# Substitutions in a minibinder against a Chloroflexota response regulator

Target, a response regulator from a Chloroflexota bacterium (possibly a single domain): MTTLLYVEDHPPARLLMQAIIAELTDCELITAESGAAARALLTQHTPDLYIIDLDLPDTDGLALAAALTQTHAAPVILVSAYAEAIQTDQFTHSDYVYLAKPLDPDDVAAAVRRALARH

Starting binder, 68 residues: PRGSPEERARNRRRFRELAEEADEAAEEDPDRYREGLEEAAEIYGVPAEDVIAYFRRERAIRLERARQ

The target site combines nonpolar helix residues (Pro12, Leu16, Ala19, Ile20, Leu24) with the stretch from Lys101 to Asp107, which holds two prolines and three aspartates. The binder meets it with three helices. All structures and outcomes here are computer predictions, and none has been tested experimentally.

## Tyrosine 54 to lysine, arginine 57 to leucine

Predicted affinity decreases relative to the starting design, and the mutant has no reliable pose. Binder Tyr54 lies against target Ala13, Leu16 and Pro102 and hydrogen-bonds to the Leu103 backbone, while binder Arg57 pairs with target Asp9. Lysine probably suits that largely nonpolar patch poorly, and leucine cannot form a salt bridge.

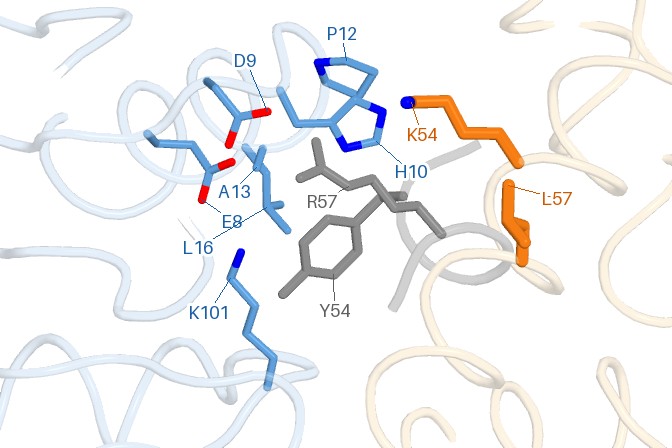
Tyrosine 54 to lysine and arginine 57 to leucine on the earlier pose near target Asp9 and Leu16, with old side chains gray, new ones orange and target residues blue. Throughout, dashed lines are the polar contacts of just the one model drawn; the description keeps to bonds found in a majority of the models.

## Arginine 8 to tyrosine, arginine 16 to lysine

This mutant comes out behind in the prediction, its placement uncertain. The two arginines, on the binder's first helix, form salt bridges with target Glu23 and Asp104, respectively. Tyrosine removes one charge, and lysine offers fewer hydrogen-bond donors.

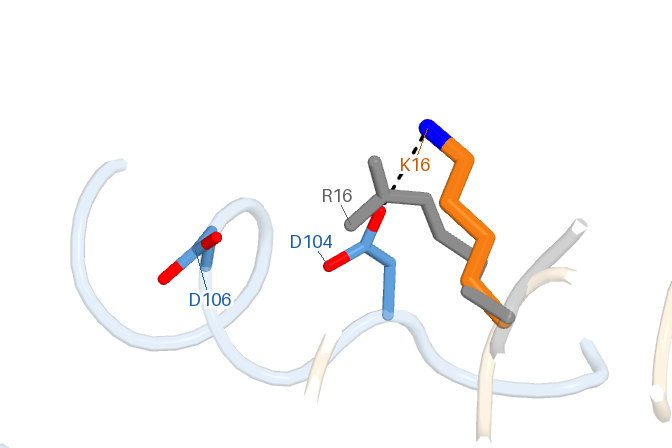
Arginine 16 to lysine, with target Asp104 and Asp106.

## Arginine 12 to phenylalanine, tyrosine 54 to methionine, arginine 57 to serine

The modelled interaction gets weaker, with no dependable pose. The substitutions remove the charges that pair with target Asp106 and Asp9, plus the ring beside target Leu16. Any of these losses could matter.

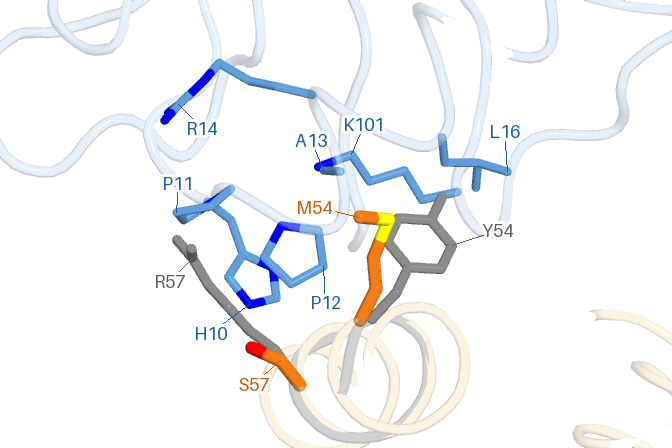
Tyrosine 54 to methionine and arginine 57 to serine on the earlier pose, near target His10 and Leu16.

## Glycine 45 to asparagine, aspartate 50 to alanine, glutamate 58 to glutamine

Predicted affinity increases, making this the best design so far. Binder Asp50 held a charge against nonpolar target Pro12 and Leu15, so the lightly touching alanine may be easier to bury. In the binder's loop, Asn45 brushes target Glu23, where glycine had no steady contact.

Binder Gln58 lies against target Lys101 and Pro102 without the former salt bridge to Lys101. Bridges to target Glu23, Asp9 and Asp55 also disappear, while new packing reaches Glu23, Pro12 and Leu103. No single substitution can be credited.

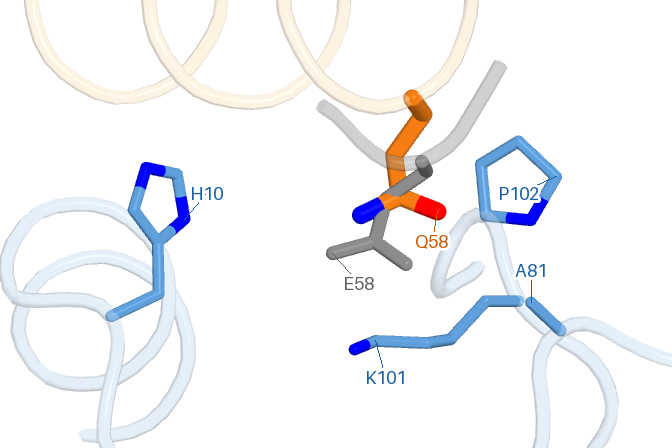
Glutamate 58 to glutamine, with target Lys101 and Pro102.

## Tyrosine 44 to phenylalanine, asparagine 45 to glycine, phenylalanine 55 to tyrosine

The mutant falls far behind in the prediction and cannot be placed reliably. Tyr44, on the binder's second helix, rests against target Leu24 and Pro105 and hydrogen-bonds to Asp106. Its hydroxyl is lost, as is the side chain near target Glu23, while another hydroxyl is added to the ring that met target Pro102.

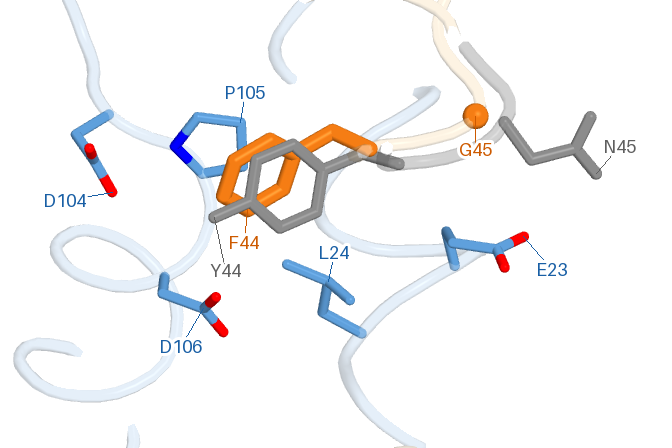
Tyrosine 44 to phenylalanine and asparagine 45 to glycine on the earlier pose, near target Glu23 and Asp106.

## Phenylalanine 15 to histidine, tyrosine 54 to leucine

Predicted affinity decreases sharply, and no convincing pose emerges. Binder Phe15 covers target Asp104 and Pro105, and Tyr54 covers Pro102. Aromatic rings stack well on proline, which polar histidine and branched leucine may do less effectively here.

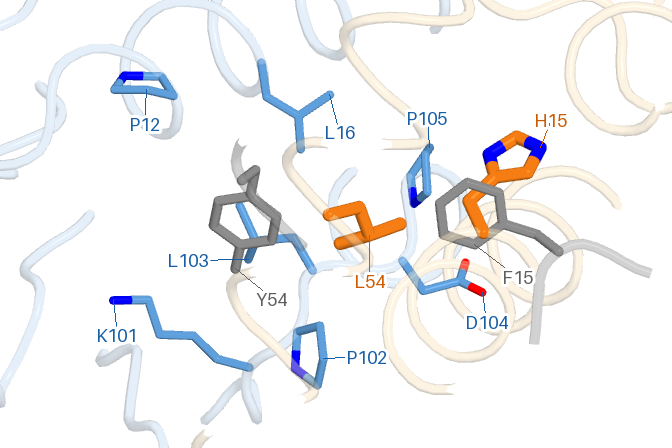
Phenylalanine 15 to histidine and tyrosine 54 to leucine on the earlier pose, near target Pro102 and Pro105.

## Arginine 2 to valine, arginine 65 to asparagine

The modelled interaction weakens. Binder Arg2 hydrogen-bonds to the backbone of target Glu23 and lies along Leu24, whereas the short valine only grazes Leu24. Binder Asn65 keeps the contact with target Tyr82, but Gln58 loses target Pro102.

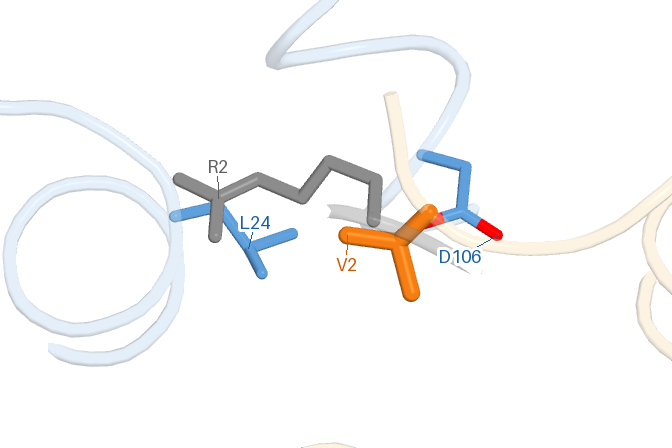
Arginine 2 to valine near target Leu24 and Asp106, with the old binder laid onto the new pose.

## Arginine 8 to valine, arginine 16 to isoleucine, phenylalanine 55 to leucine

This mutant comes out far behind in the prediction, without a trustworthy pose. Binder Arg8 hardly contacts the target. The likelier costs are the salt bridges from Arg16 to target Asp104 and Asp107 and the ring against target Pro102.

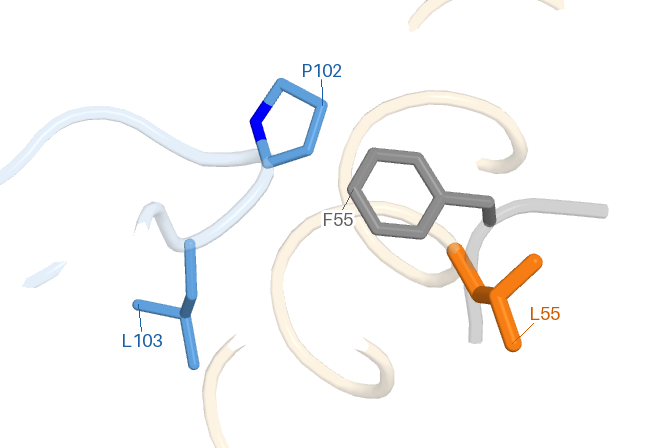
Phenylalanine 55 to leucine on the earlier pose, with target Pro102 and Leu103.

## Arginine 12 to lysine, arginine 16 to glutamate, arginine 62 to histidine

Predicted affinity drops steeply, and the pose is unresolved. Glutamate puts a negative charge where the binder faced target Asp104 and Asp107, so repulsion is plausible. Lysine preserves the charge that lay beside target Asp106, and binder Arg62 had no steady contact to lose.

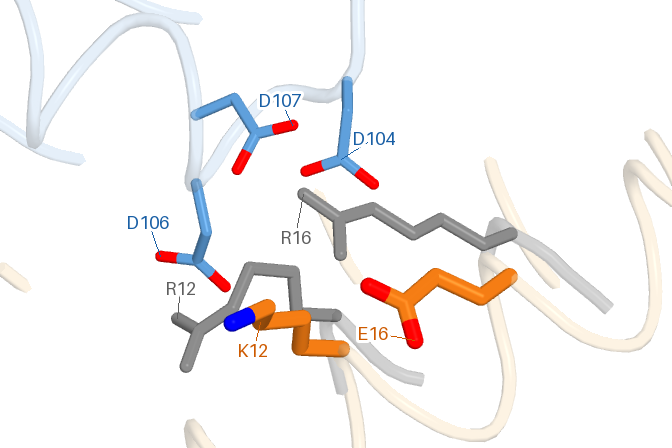
Arginine 12 to lysine and arginine 16 to glutamate on the earlier pose, with target Asp104, Asp106 and Asp107.

## Arginine 2 to histidine, tyrosine 44 to phenylalanine, proline 47 to lysine

The modelled interaction gets much weaker, with no reliable placement. The side chains that hydrogen-bond to target Glu23 and Asp106 are both replaced. Losing the proline near target Ala19 may also loosen the binder's loop.

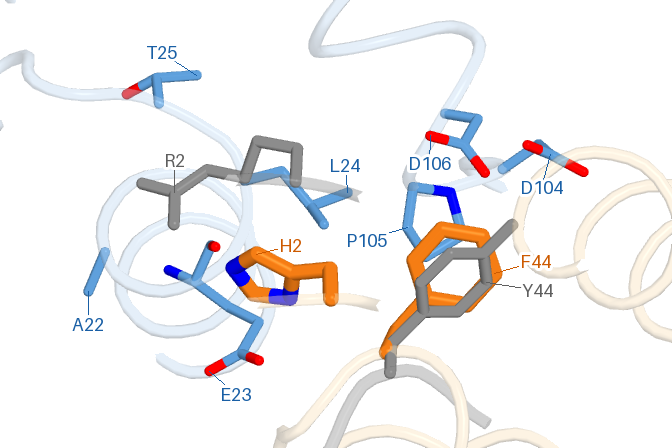
Arginine 2 to histidine and tyrosine 44 to phenylalanine on the earlier pose, near target Glu23 and Asp106.

## Tyrosine 54 to histidine, alanine 60 to arginine

Predicted affinity increases greatly, and this mutant becomes the best design so far. Binder His54 keeps target Leu16, Pro102 and Leu103, including the backbone hydrogen bond, and trades Ala13 for Lys101. The smaller ring may fit better while still donating that bond. Position 60 has no steady target contact before or after, although an indirect contribution remains possible.

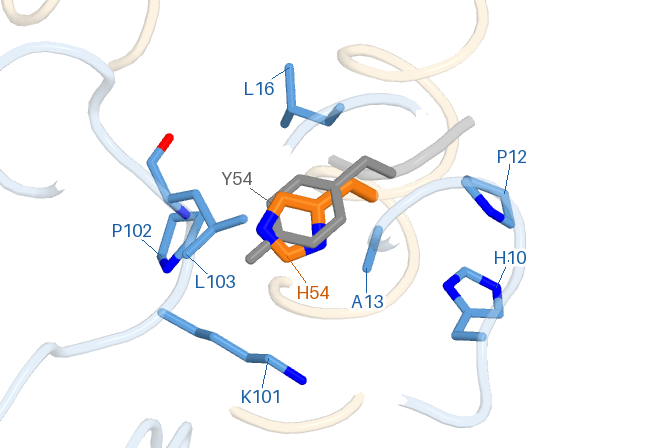
Tyrosine 54 to histidine, with target Leu16, Lys101, Pro102 and Leu103.

## Phenylalanine 15 to tryptophan, tyrosine 44 to tryptophan

The prediction puts this mutant far behind. Both binder rings keep their partners around target Pro105, Trp15 adds a hydrogen bond to the target Leu103 backbone, and binder Arg57 regains target Asp9. These contacts do not explain the decline, though two bulkier rings may crowd the site.

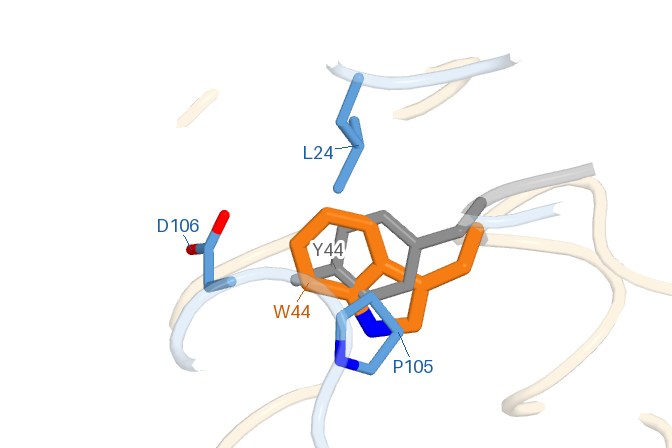
Tyrosine 44 to tryptophan, with target Leu24, Pro105 and Asp106.

## Arginine 8 to asparagine, tyrosine 44 to phenylalanine

Predicted affinity decreases. Binder Asn8 skims target Asp106 as arginine did, and Phe44 retains target Leu24, Pro105 and Asp106. Tyr44 shows no hydrogen bond in the best design so far, so the contacts leave the result unexplained.

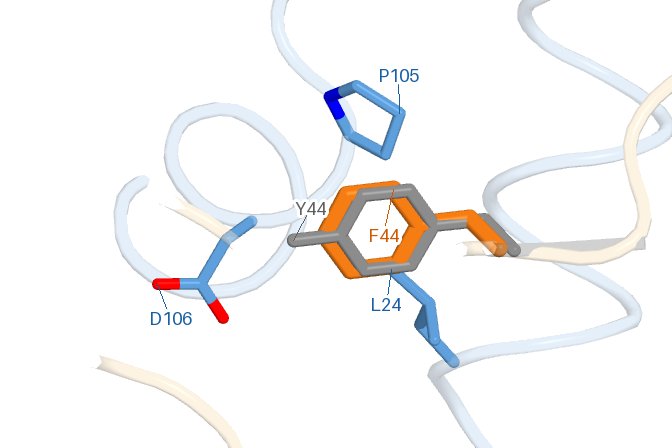
Tyrosine 44 to phenylalanine, with target Leu24, Pro105 and Asp106.

## Valine 51 to isoleucine, histidine 54 to tyrosine

The modelled interaction weakens considerably. Tyrosine keeps the backbone hydrogen bond but trades packing on target Leu103 for Ala13, and isoleucine touches target Leu16 less than valine did. Contacts with target Ala19, Leu24 and Asp107 are lost despite a regained bridge to Asp9, suggesting that the larger side chains seat the binder less well.

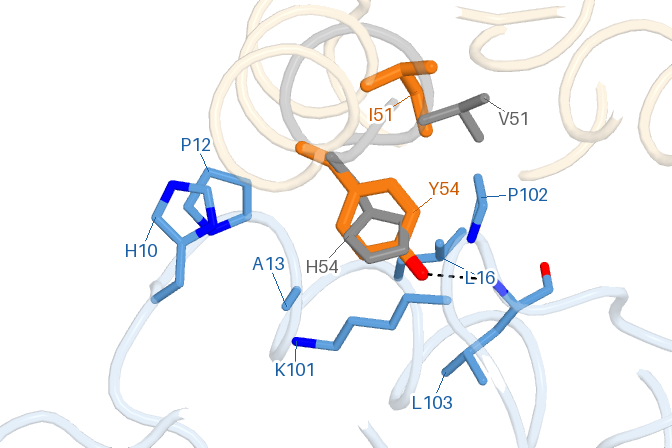
Valine 51 to isoleucine and histidine 54 to tyrosine, near target Leu16 and Leu103.

## Arginine 8 to lysine, arginine 12 to methionine, phenylalanine 15 to tyrosine

This mutant comes out well behind in the prediction. Binder Lys8 loses a faint contact with target Asp106, Met12 packs against that residue, and Tyr15 adds a hydrogen bond to the target Leu103 backbone. Removing positive charge beside the target's aspartates may outweigh these gains.

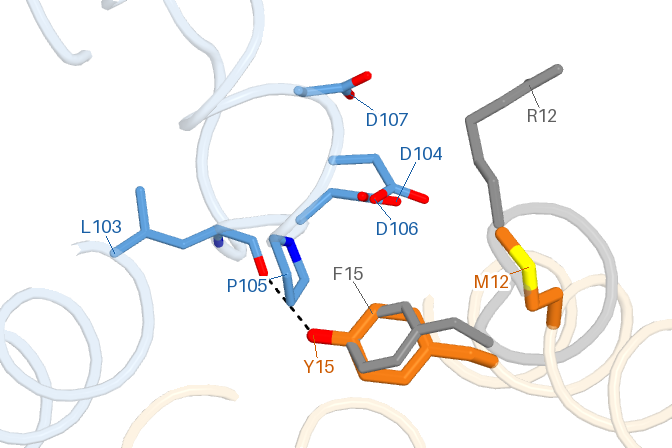
Arginine 12 to methionine and phenylalanine 15 to tyrosine, with target Leu103 through Asp107.

## Arginine 16 to tryptophan, glutamine 58 to valine

Predicted affinity decreases greatly. Binder Trp16 replaces the salt bridges to target Asp104 and Asp107 with packing on target Leu16 and Leu103 through Pro105, while Val58 adds target Ala81. The pose shifts, separating binder Phe15 from target Pro105 and binder Tyr44 from target Leu24. The new contacts apparently fail to compensate.

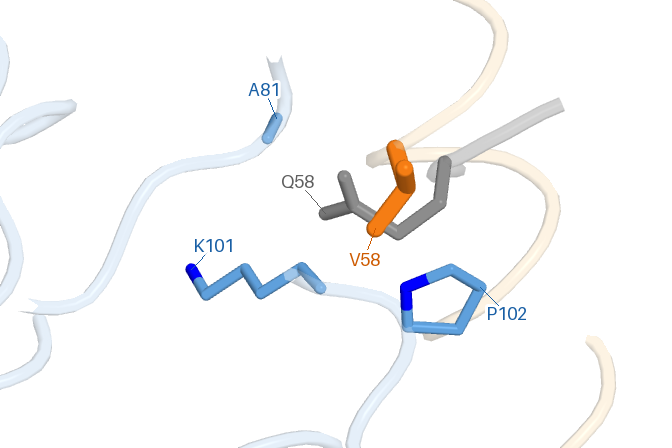
Glutamine 58 to valine, with target Ala81, Lys101 and Pro102.

## Valine 46 to leucine, glutamine 58 to glutamate

The modelled interaction gets stronger, and both substitutions are carried forward. The longer Leu46 in the binder's loop keeps target Leu16, Ala19 and Ile20 and also reaches Pro105, probably filling this nonpolar patch better. Binder Glu58 restores the salt bridge to target Lys101, and Arg12 gains one to target Asp107, although binder Arg57 now sits near the like-charged Lys101. Either substitution could account for the gain.

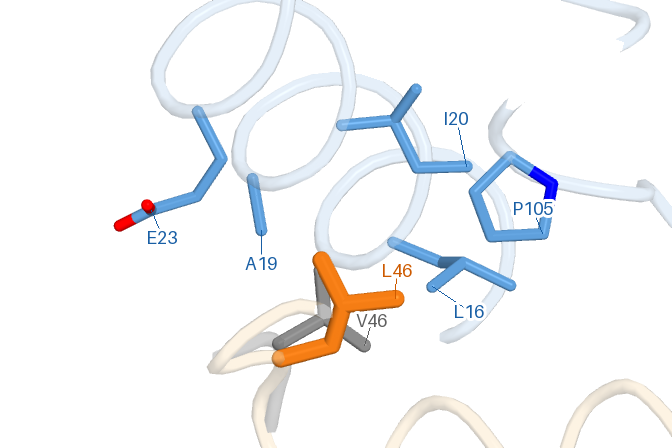
Valine 46 to leucine, with target Leu16, Ala19, Ile20 and Pro105.

## Tyrosine 44 to proline, glutamate 58 to methionine, leucine 63 to arginine

Predicted affinity falls sharply, leaving no credible pose. Proline removes the ring that covers target Pro105 and hydrogen-bonds to Asp106, and may disrupt the binder's helix. Methionine cannot form the bridge to target Lys101. Binder Leu63 had no steady target contact.

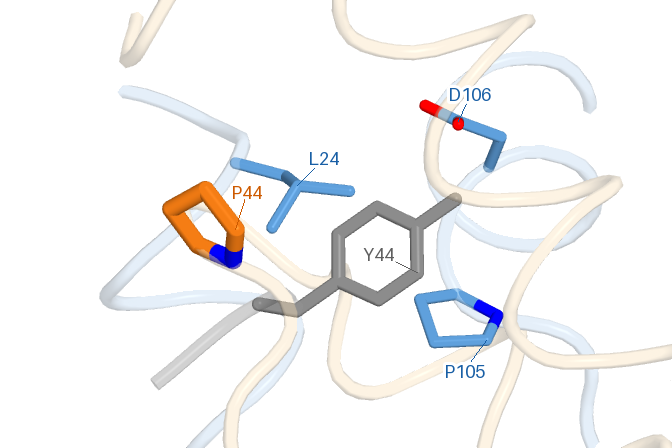
Tyrosine 44 to proline on the earlier pose, with target Leu24, Pro105 and Asp106.

## Tyrosine 44 to serine, histidine 54 to glycine

The mutant comes out far behind in the prediction, and its placement is doubtful. Both substitutions strip away rings that pack and hydrogen-bond, probably leaving target Pro105, Leu16 and Pro102 poorly covered.

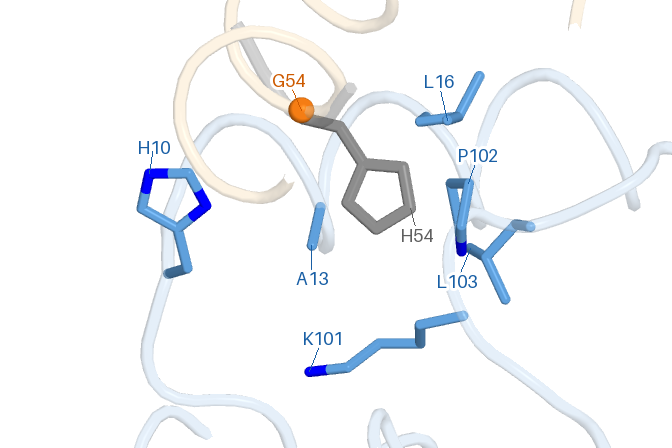
Histidine 54 to glycine on the earlier pose, near target Leu16, Pro102 and Leu103.

## The final design

The best design overall differs from the start by Asn45, Leu46, Ala50, His54 and Arg60. It comes out far ahead of the start in the prediction, with a confidently modelled interface.

Final sequence: PRGSPEERARNRRRFRELAEEADEAAEEDPDRYREGLEEAAEIYNLPAEAVIAHFRRERRIRLERARQ

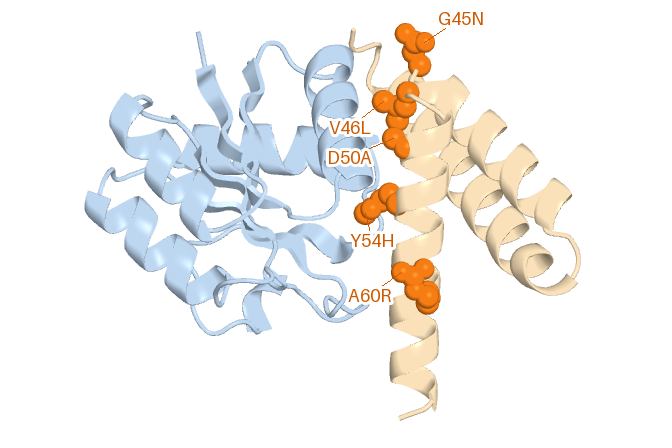
The final complex, with the target pale blue, the binder pale orange and side chains that differ from the start as orange spheres.

## What the predictions favor

Because substitutions were made in groups, these preferences are inferences. The predictions favor a compact, hydrogen-bonding ring at binder position 54, with histidine meeting target Leu16 and the Leu103 backbone. Binder Phe15 and Tyr44 cover target Pro105, and Phe55 covers Pro102. The target's nonpolar helix face suits leucine at binder position 46 and a small, uncharged residue at 50.

Around this core, the predictions favor binder Arg12 and Arg16 facing the target's aspartates, Glu58 facing target Lys101, and Asn45 hydrogen-bonding to target Glu23. They disfavor mutants that remove or enlarge the central rings, or that neutralize or reverse the charge opposite target Asp104 and Asp107, even when new contacts form.